Side-chain replacements in a minibinder against the toxin RelE

The target was the addiction module toxin RelE from unclassified Candidatus Omnitrophota.

Target sequence: MGRFYCFYYSLSSGRMPVKEFVESLESKTQGKFSCLRRLLEELGKELKQPHSKHLGSNIFELRFQSEVGTIRVLYFFWEDKVVMTNAFVKKSVKVPLKEIELAKQRREIFIGNQQEER

Starting binder sequence: QKHSREEVLEGMREFIVEARELRREAIRRGEKEAARAIQAMIKSLERENGVDFDEFLEAFVEVKDQ

Structure prediction before any mutation:
């Protein structure tokens, strides 16, 4: 079973929205995220509920608890990478369509940039 | 916001308790690859952080033999 490596999606400015979001959380929650990230790297596509869920269109969500509520991090697989596109606090049972569309948009940009480096 | 190493490690320890339960469940189901991956995750985090997470458990249960 091949190992995956987690990456934060970067905006053209160099900012990393998921990294910034996680760094704004409490230290204890950052520790939990670090473990969950490593588990995702080791299990890859075998990571299932309650920690991960397929949202359709090959977009996945990582889930963990914090003092501000359930955190969701959207991600996709590409080659040996897990690319984390956006993160937010759960406000409803369903993931907002806006967040899923943002993840898809960032996926297209990421893949396009990788293919230009051929 | 400033982060203390001890608070980060506390969060990791809490998740690792959960991860050990996931590993036991995987073993009960015969999911050998999942069990191996979970153990690899725990070992890798111990190496990265220079800690033995079982030492935290020892500190919590030491008083049971008074």
């Amino acid at each position: 079973m091949g190992r995956f490596y987690c990456f934060y999606y970067s905006l053209s400015s160099g900012r990393m929205p998921v990294k910034e979001f996680v760094e704004s959380l409490e230290s204890k929650t950052q520790g939990k995220f670090s473990c969950l990230r490593r588990l995702l790297e080791e299990l890859g596509k075998e990571l299932k509920q309650p920690h991960s869920k397929h949202l359709g269109s090959n977009i996945f969500e990582l889930r963990f608890q914090s003092e501000v509520g359930t955190i969701r991090v959207l991600y996709f697989f590409w080659e040996d990478k897990v690319v984390m596109t956006n993160a937010f606090v759960k406000k409803s049972v369903k993931v907002p369509l806006k967040e899923i569309e943002l993840a898809k948009q960032r996926r297209e940009i990421f893949i396009g940039n990788q293919q230009e480096e051929r | 916001q400033k982060h203390s190493r001890e608070e980060v490690l506390e969060g990791m320890r809490e998740f690792i308790v959960e991860a050990r339960e996931l590993r036991r469940e995987a073993i009960r189901r015969g999911e050998k690859e999942a069990a191996r991956a979970i153990q690899a995750m725990i070992k890798s985090l111990e190496r990265e952080n220079g800690v033995d997470f079982d030492e935290f458990l020892e500190a919590f249960v030491e008083v049971k033999d008074q």

All structures, and every judgment that a replacement strengthened, weakened or maintained binding, came from computation rather than measurement.

The first design, V8A+E10D, was predicted to leave the complex about as stable as at the start. In the binder's first helix, Val8 had rested against target Ser27 and Glu10 against target Lys28. The shorter side chains only grazed the target, which suggested that neither contact contributed much. The starting design remained the running best.

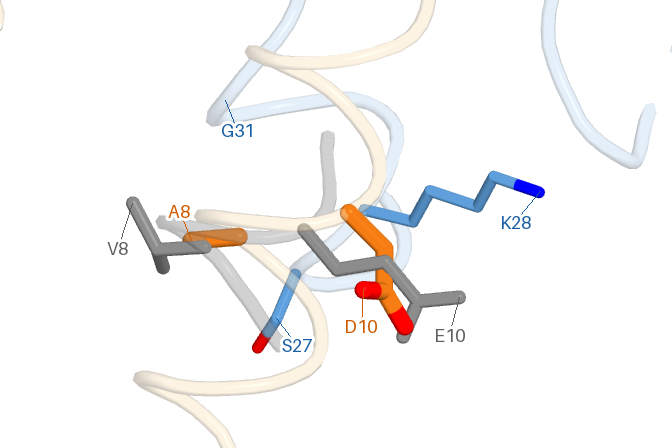
V8A+E10D near target Ser27, Lys28 and Gly31, with old side chains gray, new ones orange and target residues blue. The close-ups each come from a single predicted structure, whose polar contacts are dashed; the text follows the consensus of the predictions, so the two can differ.

I38L+L45Y, in the second helix, was predicted to destabilize the complex. Leu38 sat closer to target Leu39, but Tyr45 lost the contact Leu45 had made with target Cys35. The binder shifted, breaking the hydrogen bond from its Ser44 and the salt bridge from its Glu48 to target Arg38. Tyrosine may have been too bulky, though it was not tested alone.

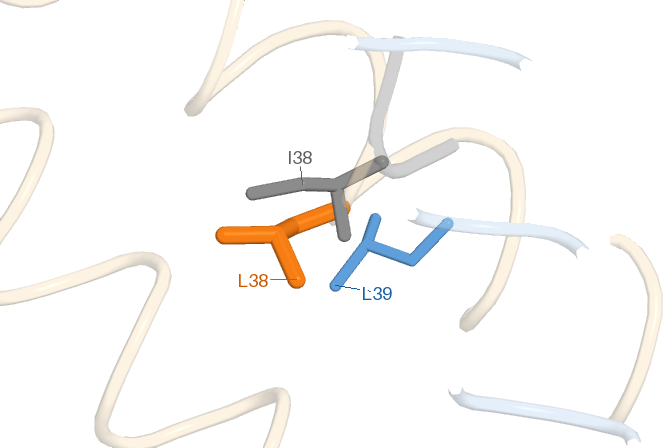
I38L beside target Leu39.

H3N+E14Q+I38M+A40L also lowered the predicted stability. Binder Glu14 had formed salt bridges with target Lys28 and Lys32, whereas neutral Gln14 merely lay against Lys28. The binder moved, and Met38 met target Pro50 and His51, while positions 3 and 40 still made no lasting contact. The lost charge was a plausible cause, but not an isolated one.

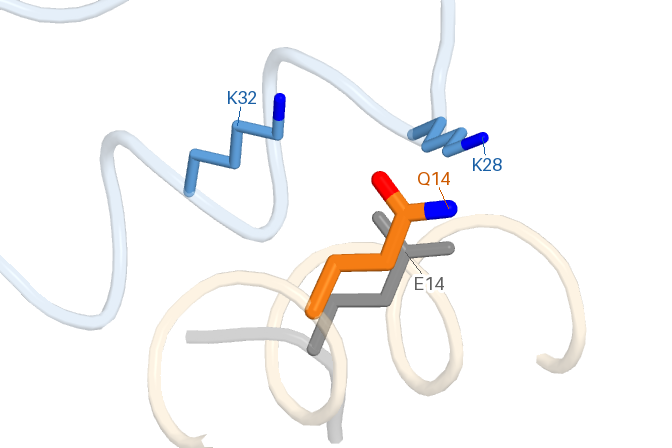
E14Q with target Lys28 and Lys32.

K2R+E10D+G11M+M41F was predicted to destabilize the complex severely, and the binder could not be placed reliably. Its Gly11 had lain near target Lys28, Gly31 and Lys32, and its Met41 against target Arg38 and Leu39. Added bulk at either position might have pushed the surfaces apart.

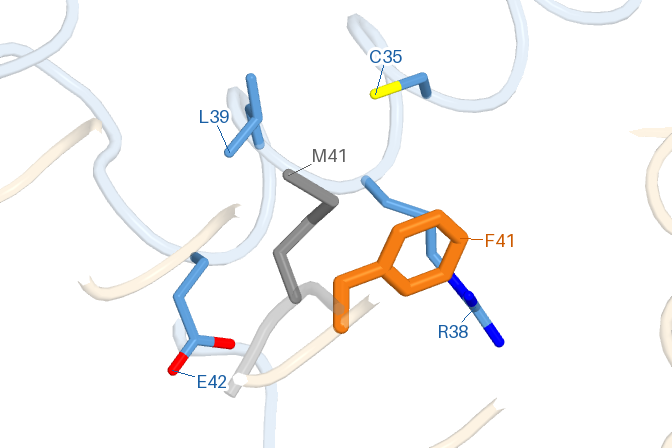
M41F among target Cys35, Arg38, Leu39 and Glu42.

H3Q made little difference to the predicted stability and was not kept. Neither side chain at this position, near the binder's N terminus, touched the target consistently.

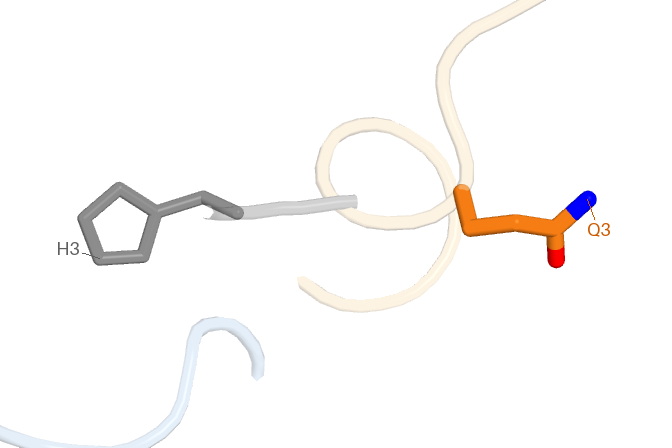
H3Q, with the old binder laid onto the new pose and no target residue close enough to draw.

S4D was predicted to stabilize the complex and became the running best. Like serine, Asp4 only brushed target Ser27, so the contacts did not explain the gain. Aspartate often favors the start of a helix, and its charge might also have suited the nearby target lysines.

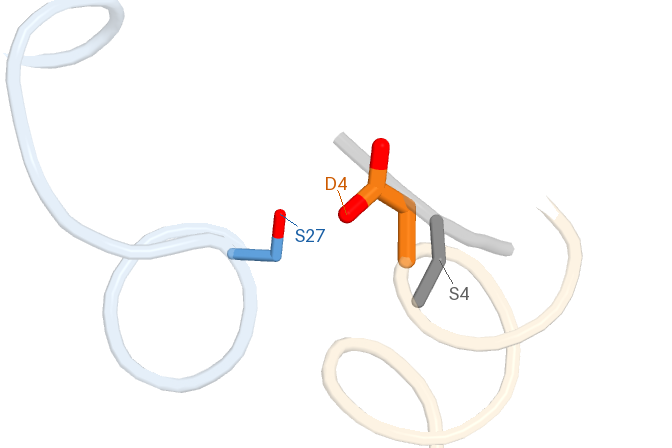
S4D beside target Ser27.

E14D, made on this new background, was predicted to destabilize the complex. Asp14 kept the salt bridge to target Lys28 but lost the one to Lys32, along with glutamate's close fit against those side chains. Since the charge was unchanged, reach appeared to matter here.

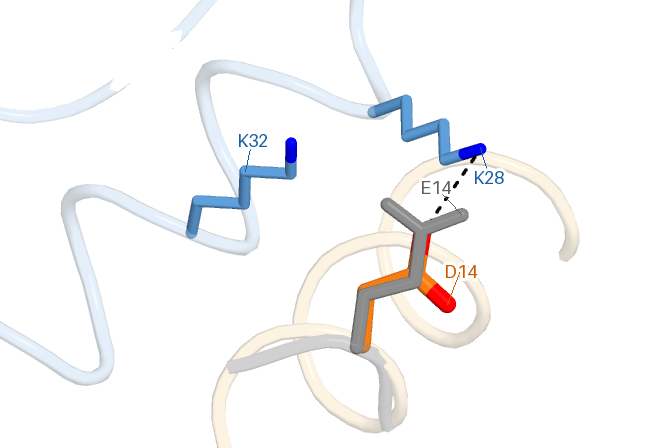
E14D with target Lys28 and Lys32.

With M41L+L45I, the predicted stability rose, and both replacements joined S4D in the running best. Leu41 stayed against target Arg38 and Leu39 but gave up methionine's contact with Glu42, while Ile45 still covered target Cys35. Elsewhere, binder Glu7 reached target Lys28 and binder Phe15 left target His51. Branched aliphatic side chains may have fitted this largely nonpolar patch better, though neither could be credited separately.

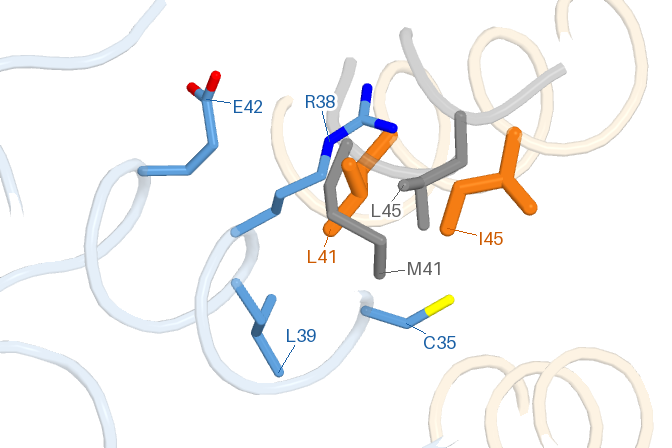
M41L+L45I facing target Cys35, Arg38, Leu39 and Glu42.

G11R+E14M+L41V+E48M was predicted to destabilize the complex greatly, leaving no trustworthy arrangement. It removed the acids that had paired with target Lys28, Lys32 and Arg38, put a large cation at position 11 beside those lysines, and shortened the side chain facing target Leu39. Any of these could have contributed.

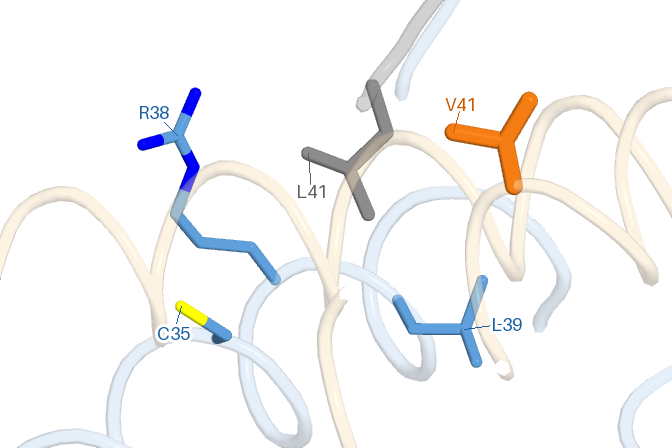
L41V near target Cys35, Arg38 and Leu39, with the variant laid onto the earlier design's pose.

For E18Q+R29Q+L41S+I45F, the predicted destabilization was again large, and the binder's position was uncertain. Glu18 had made a salt bridge to target Lys32 and a hydrogen bond to target His51, while Arg29 had only skimmed target Lys48. Neutralizing Glu18, placing a small polar serine opposite target Leu39 and crowding target Cys35 with a ring were all possible causes.

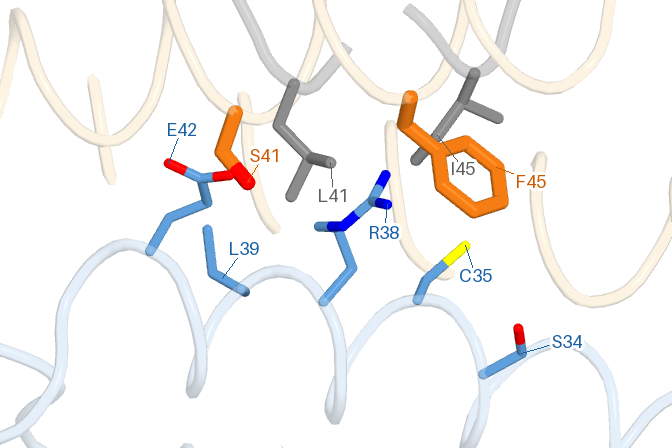
L41S+I45F with target Ser34, Cys35, Arg38, Leu39 and Glu42.

L22I was predicted to destabilize the complex. Both side chains lay against target His51, so the contacts offered no clear reason. Isoleucine branches closer to the backbone and may have suited the first helix, or the histidine ring, less well.

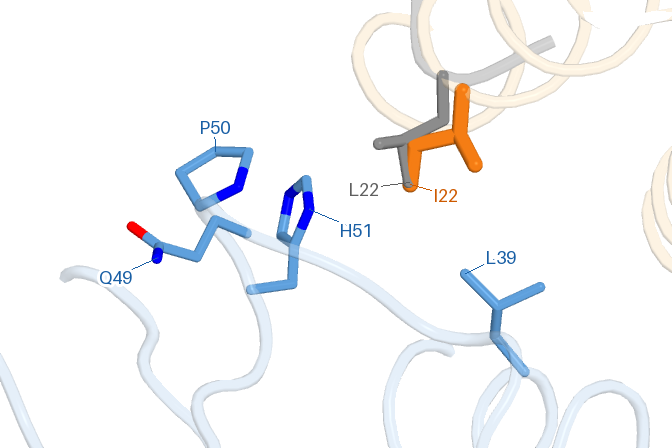
L22I near target Leu39, Gln49, Pro50 and His51.

E7A left the predicted stability essentially unchanged and was not retained. Ala7 still touched target Ser27 and Lys28, and binder Glu10 gained a salt bridge to Lys28. The charge at position 7 therefore seemed dispensable.

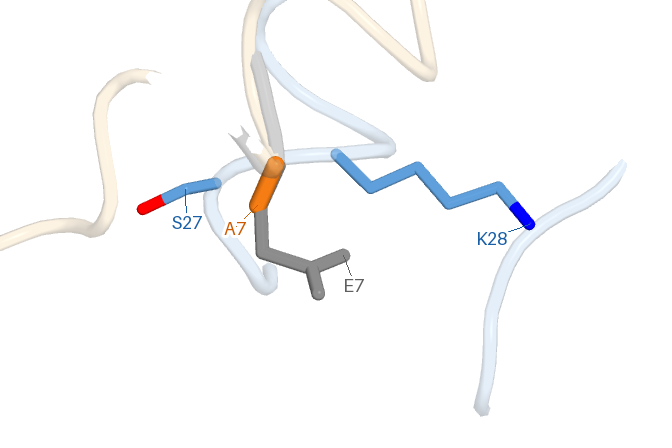
E7A beside target Ser27 and Lys28.

M12Q+F15M+S44R+V61G was likewise predicted to be roughly neutral, and the running best stood. Gln12 kept methionine's contacts with target Gly31 and Cys35. Met15 stayed on target Cys35 and Leu36 but traded Leu39 for Lys32. Arg44 lost serine's hydrogen bond to target Arg38 and formed a salt bridge with target Glu42, while sitting near the like charges of target Arg3 and Arg38. Position 61 stayed clear of the interface. Gains and losses may have cancelled.

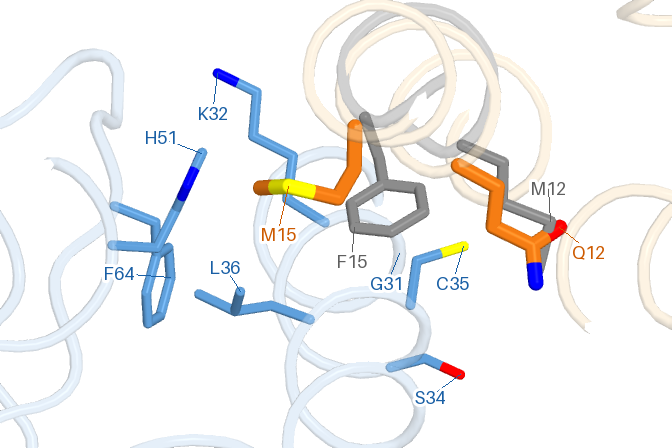
M12Q+F15M with target Gly31, Lys32, Ser34, Cys35, Leu36, His51 and Phe64.

E14R+E18R+L22I+A34L brought a large predicted destabilization, with no dependable binding arrangement. Arginines replaced the glutamates that had paired with target Lys28 and Lys32, probably turning attraction into repulsion. The design also carried L22I, already unfavorable alone, and enlarged binder Ala34, which had grazed target Leu43.

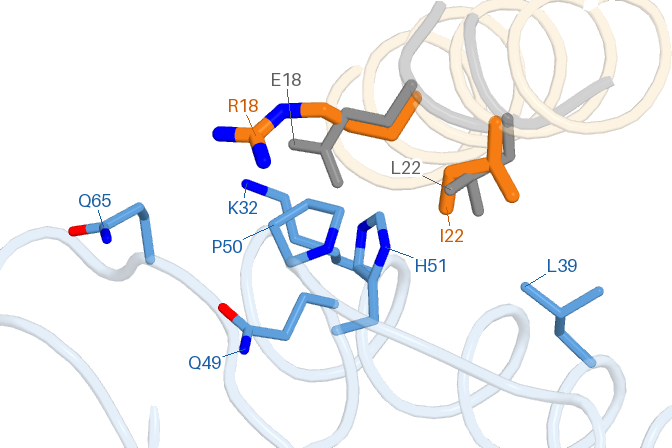
E18R+L22I near target Lys32, Leu39, Gln49, Pro50, His51 and Gln65, with the variant laid onto the earlier design's pose.

G11W+E14R+E18R+I38S, too, was predicted to destabilize the complex severely, and the binder found no reliable position. Besides repeating the charge reversals, it put tryptophan where glycine had faced the target helix and exchanged Ile38, by then resting on target Leu43, for a small polar residue. These effects could not be separated.

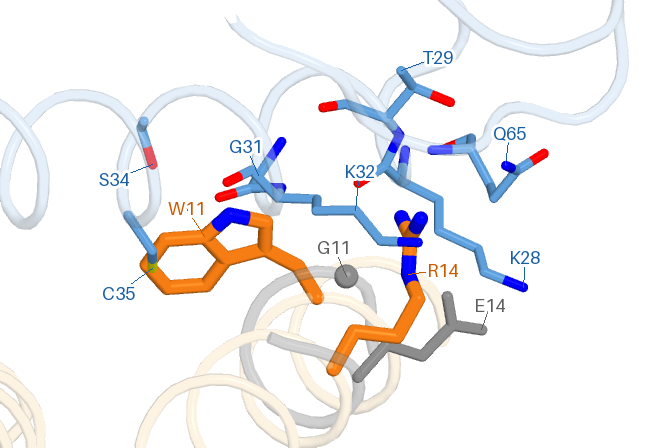
G11W+E14R near target Lys28, Gly31, Lys32 and Cys35, with the variant laid onto the earlier design's pose.

G11T was predicted to destabilize the complex greatly, and the binder again could not be placed with confidence. Gly11 had made only light contact with target Lys28, Gly31 and Lys32, but its lack of a side chain probably let the helices approach closely. Crowding here would also fit the results of the designs carrying methionine, arginine or tryptophan at this position.

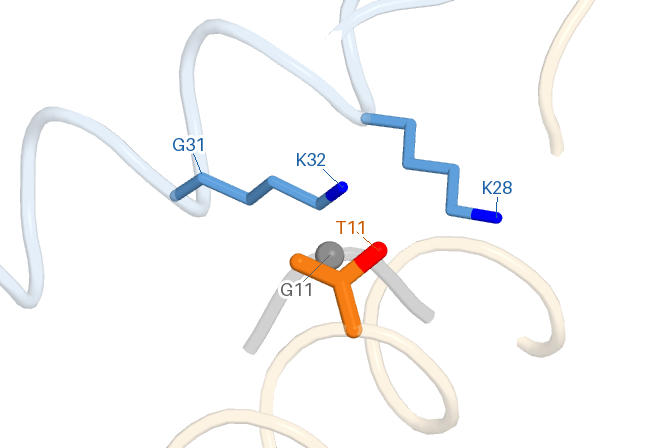
G11T facing target Lys28, Gly31 and Lys32.

E7A+F15M+A19M+E33R was predicted to stabilize the complex, and all four replacements entered the running best. Met15 again exchanged target Leu39 for Lys32 while keeping Cys35 and Leu36. This time Met19 reached Leu39, where alanine had made no lasting contact. Ala7 stayed against target Ser27 and Lys28, binder Glu10 paired with Lys28, and Arg33 had no stable target partner. The methionines may have covered the nonpolar patch better together, but no design isolated that effect.

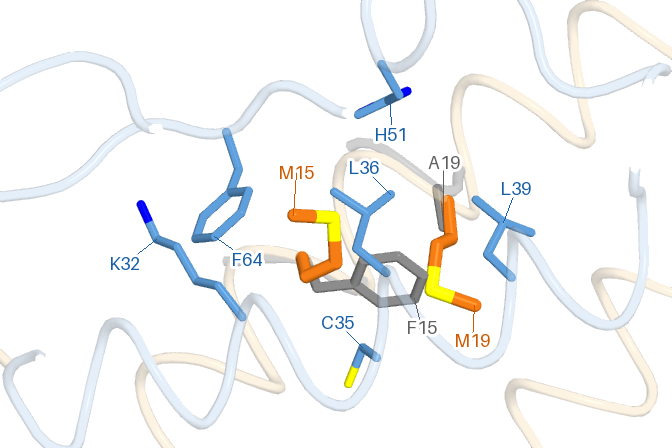
F15M+A19M with target Lys32, Cys35, Leu36, Leu39, His51 and Phe64.

I38V had little effect on the predicted stability and was not kept. The smaller valine still rested on target Leu43, which apparently sufficed, although binder Leu22 lost its contact with target His51.

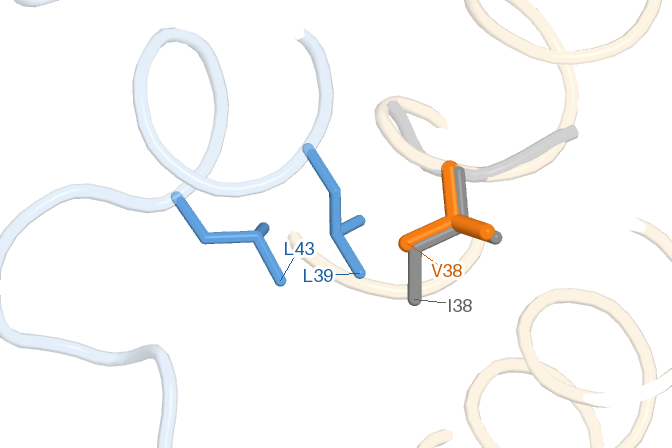
I38V beside target Leu39 and Leu43.

The best design overall carried S4D+E7A+F15M+A19M+E33R+M41L+L45I. Its interface was modelled with confidence, and its complex was predicted to be far more stable than the starting one.

Final binder sequence: QKHDREAVLEGMREMIVEMRELRREAIRRGEKRAARAIQALIKSIERENGVDFDEFLEAFVEVKDQ

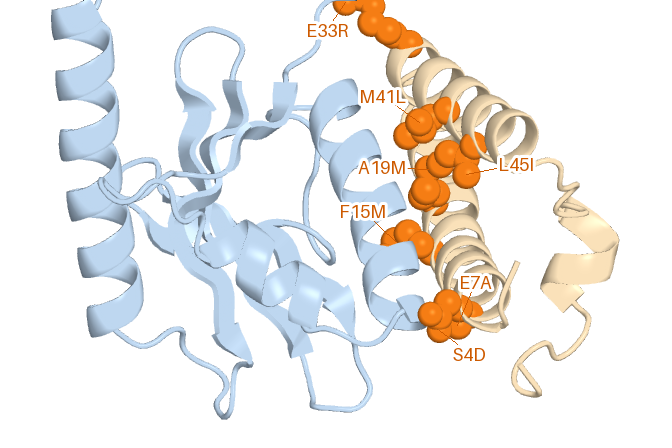
The whole final complex, with the target pale blue, the binder pale orange and side chains that differ from the start as orange spheres.

The predictions favored a binder with flexible or branched nonpolar side chains over target Cys35, Leu36, Leu39 and Leu43, supplied by Met15, Met19, Ile38, Leu41 and Ile45. Around that patch they favored acids facing the target's positive charges: a full-length Glu14 for Lys28 and Lys32, and, with less direct evidence, Glu10 for Lys28 and Glu48 for Arg38. Binder Ser44 also hydrogen-bonded to Arg38, and binder Glu18 to target His51. The predictions preferred glycine at binder position 11 opposite target Gly31, leucine over isoleucine at 22 beside His51, and aspartate over serine at 4. Positions 3, 7 and 8 tolerated the replacements tried.

The clearest things to avoid were a side chain at position 11, where even threonine was predicted to be very costly, and a shorter acid at 14. Removing or reversing the charge at 14 or 18, putting aromatic rings at 41 or 45, and shrinking 41 also accompanied predicted losses, though only in designs with other replacements.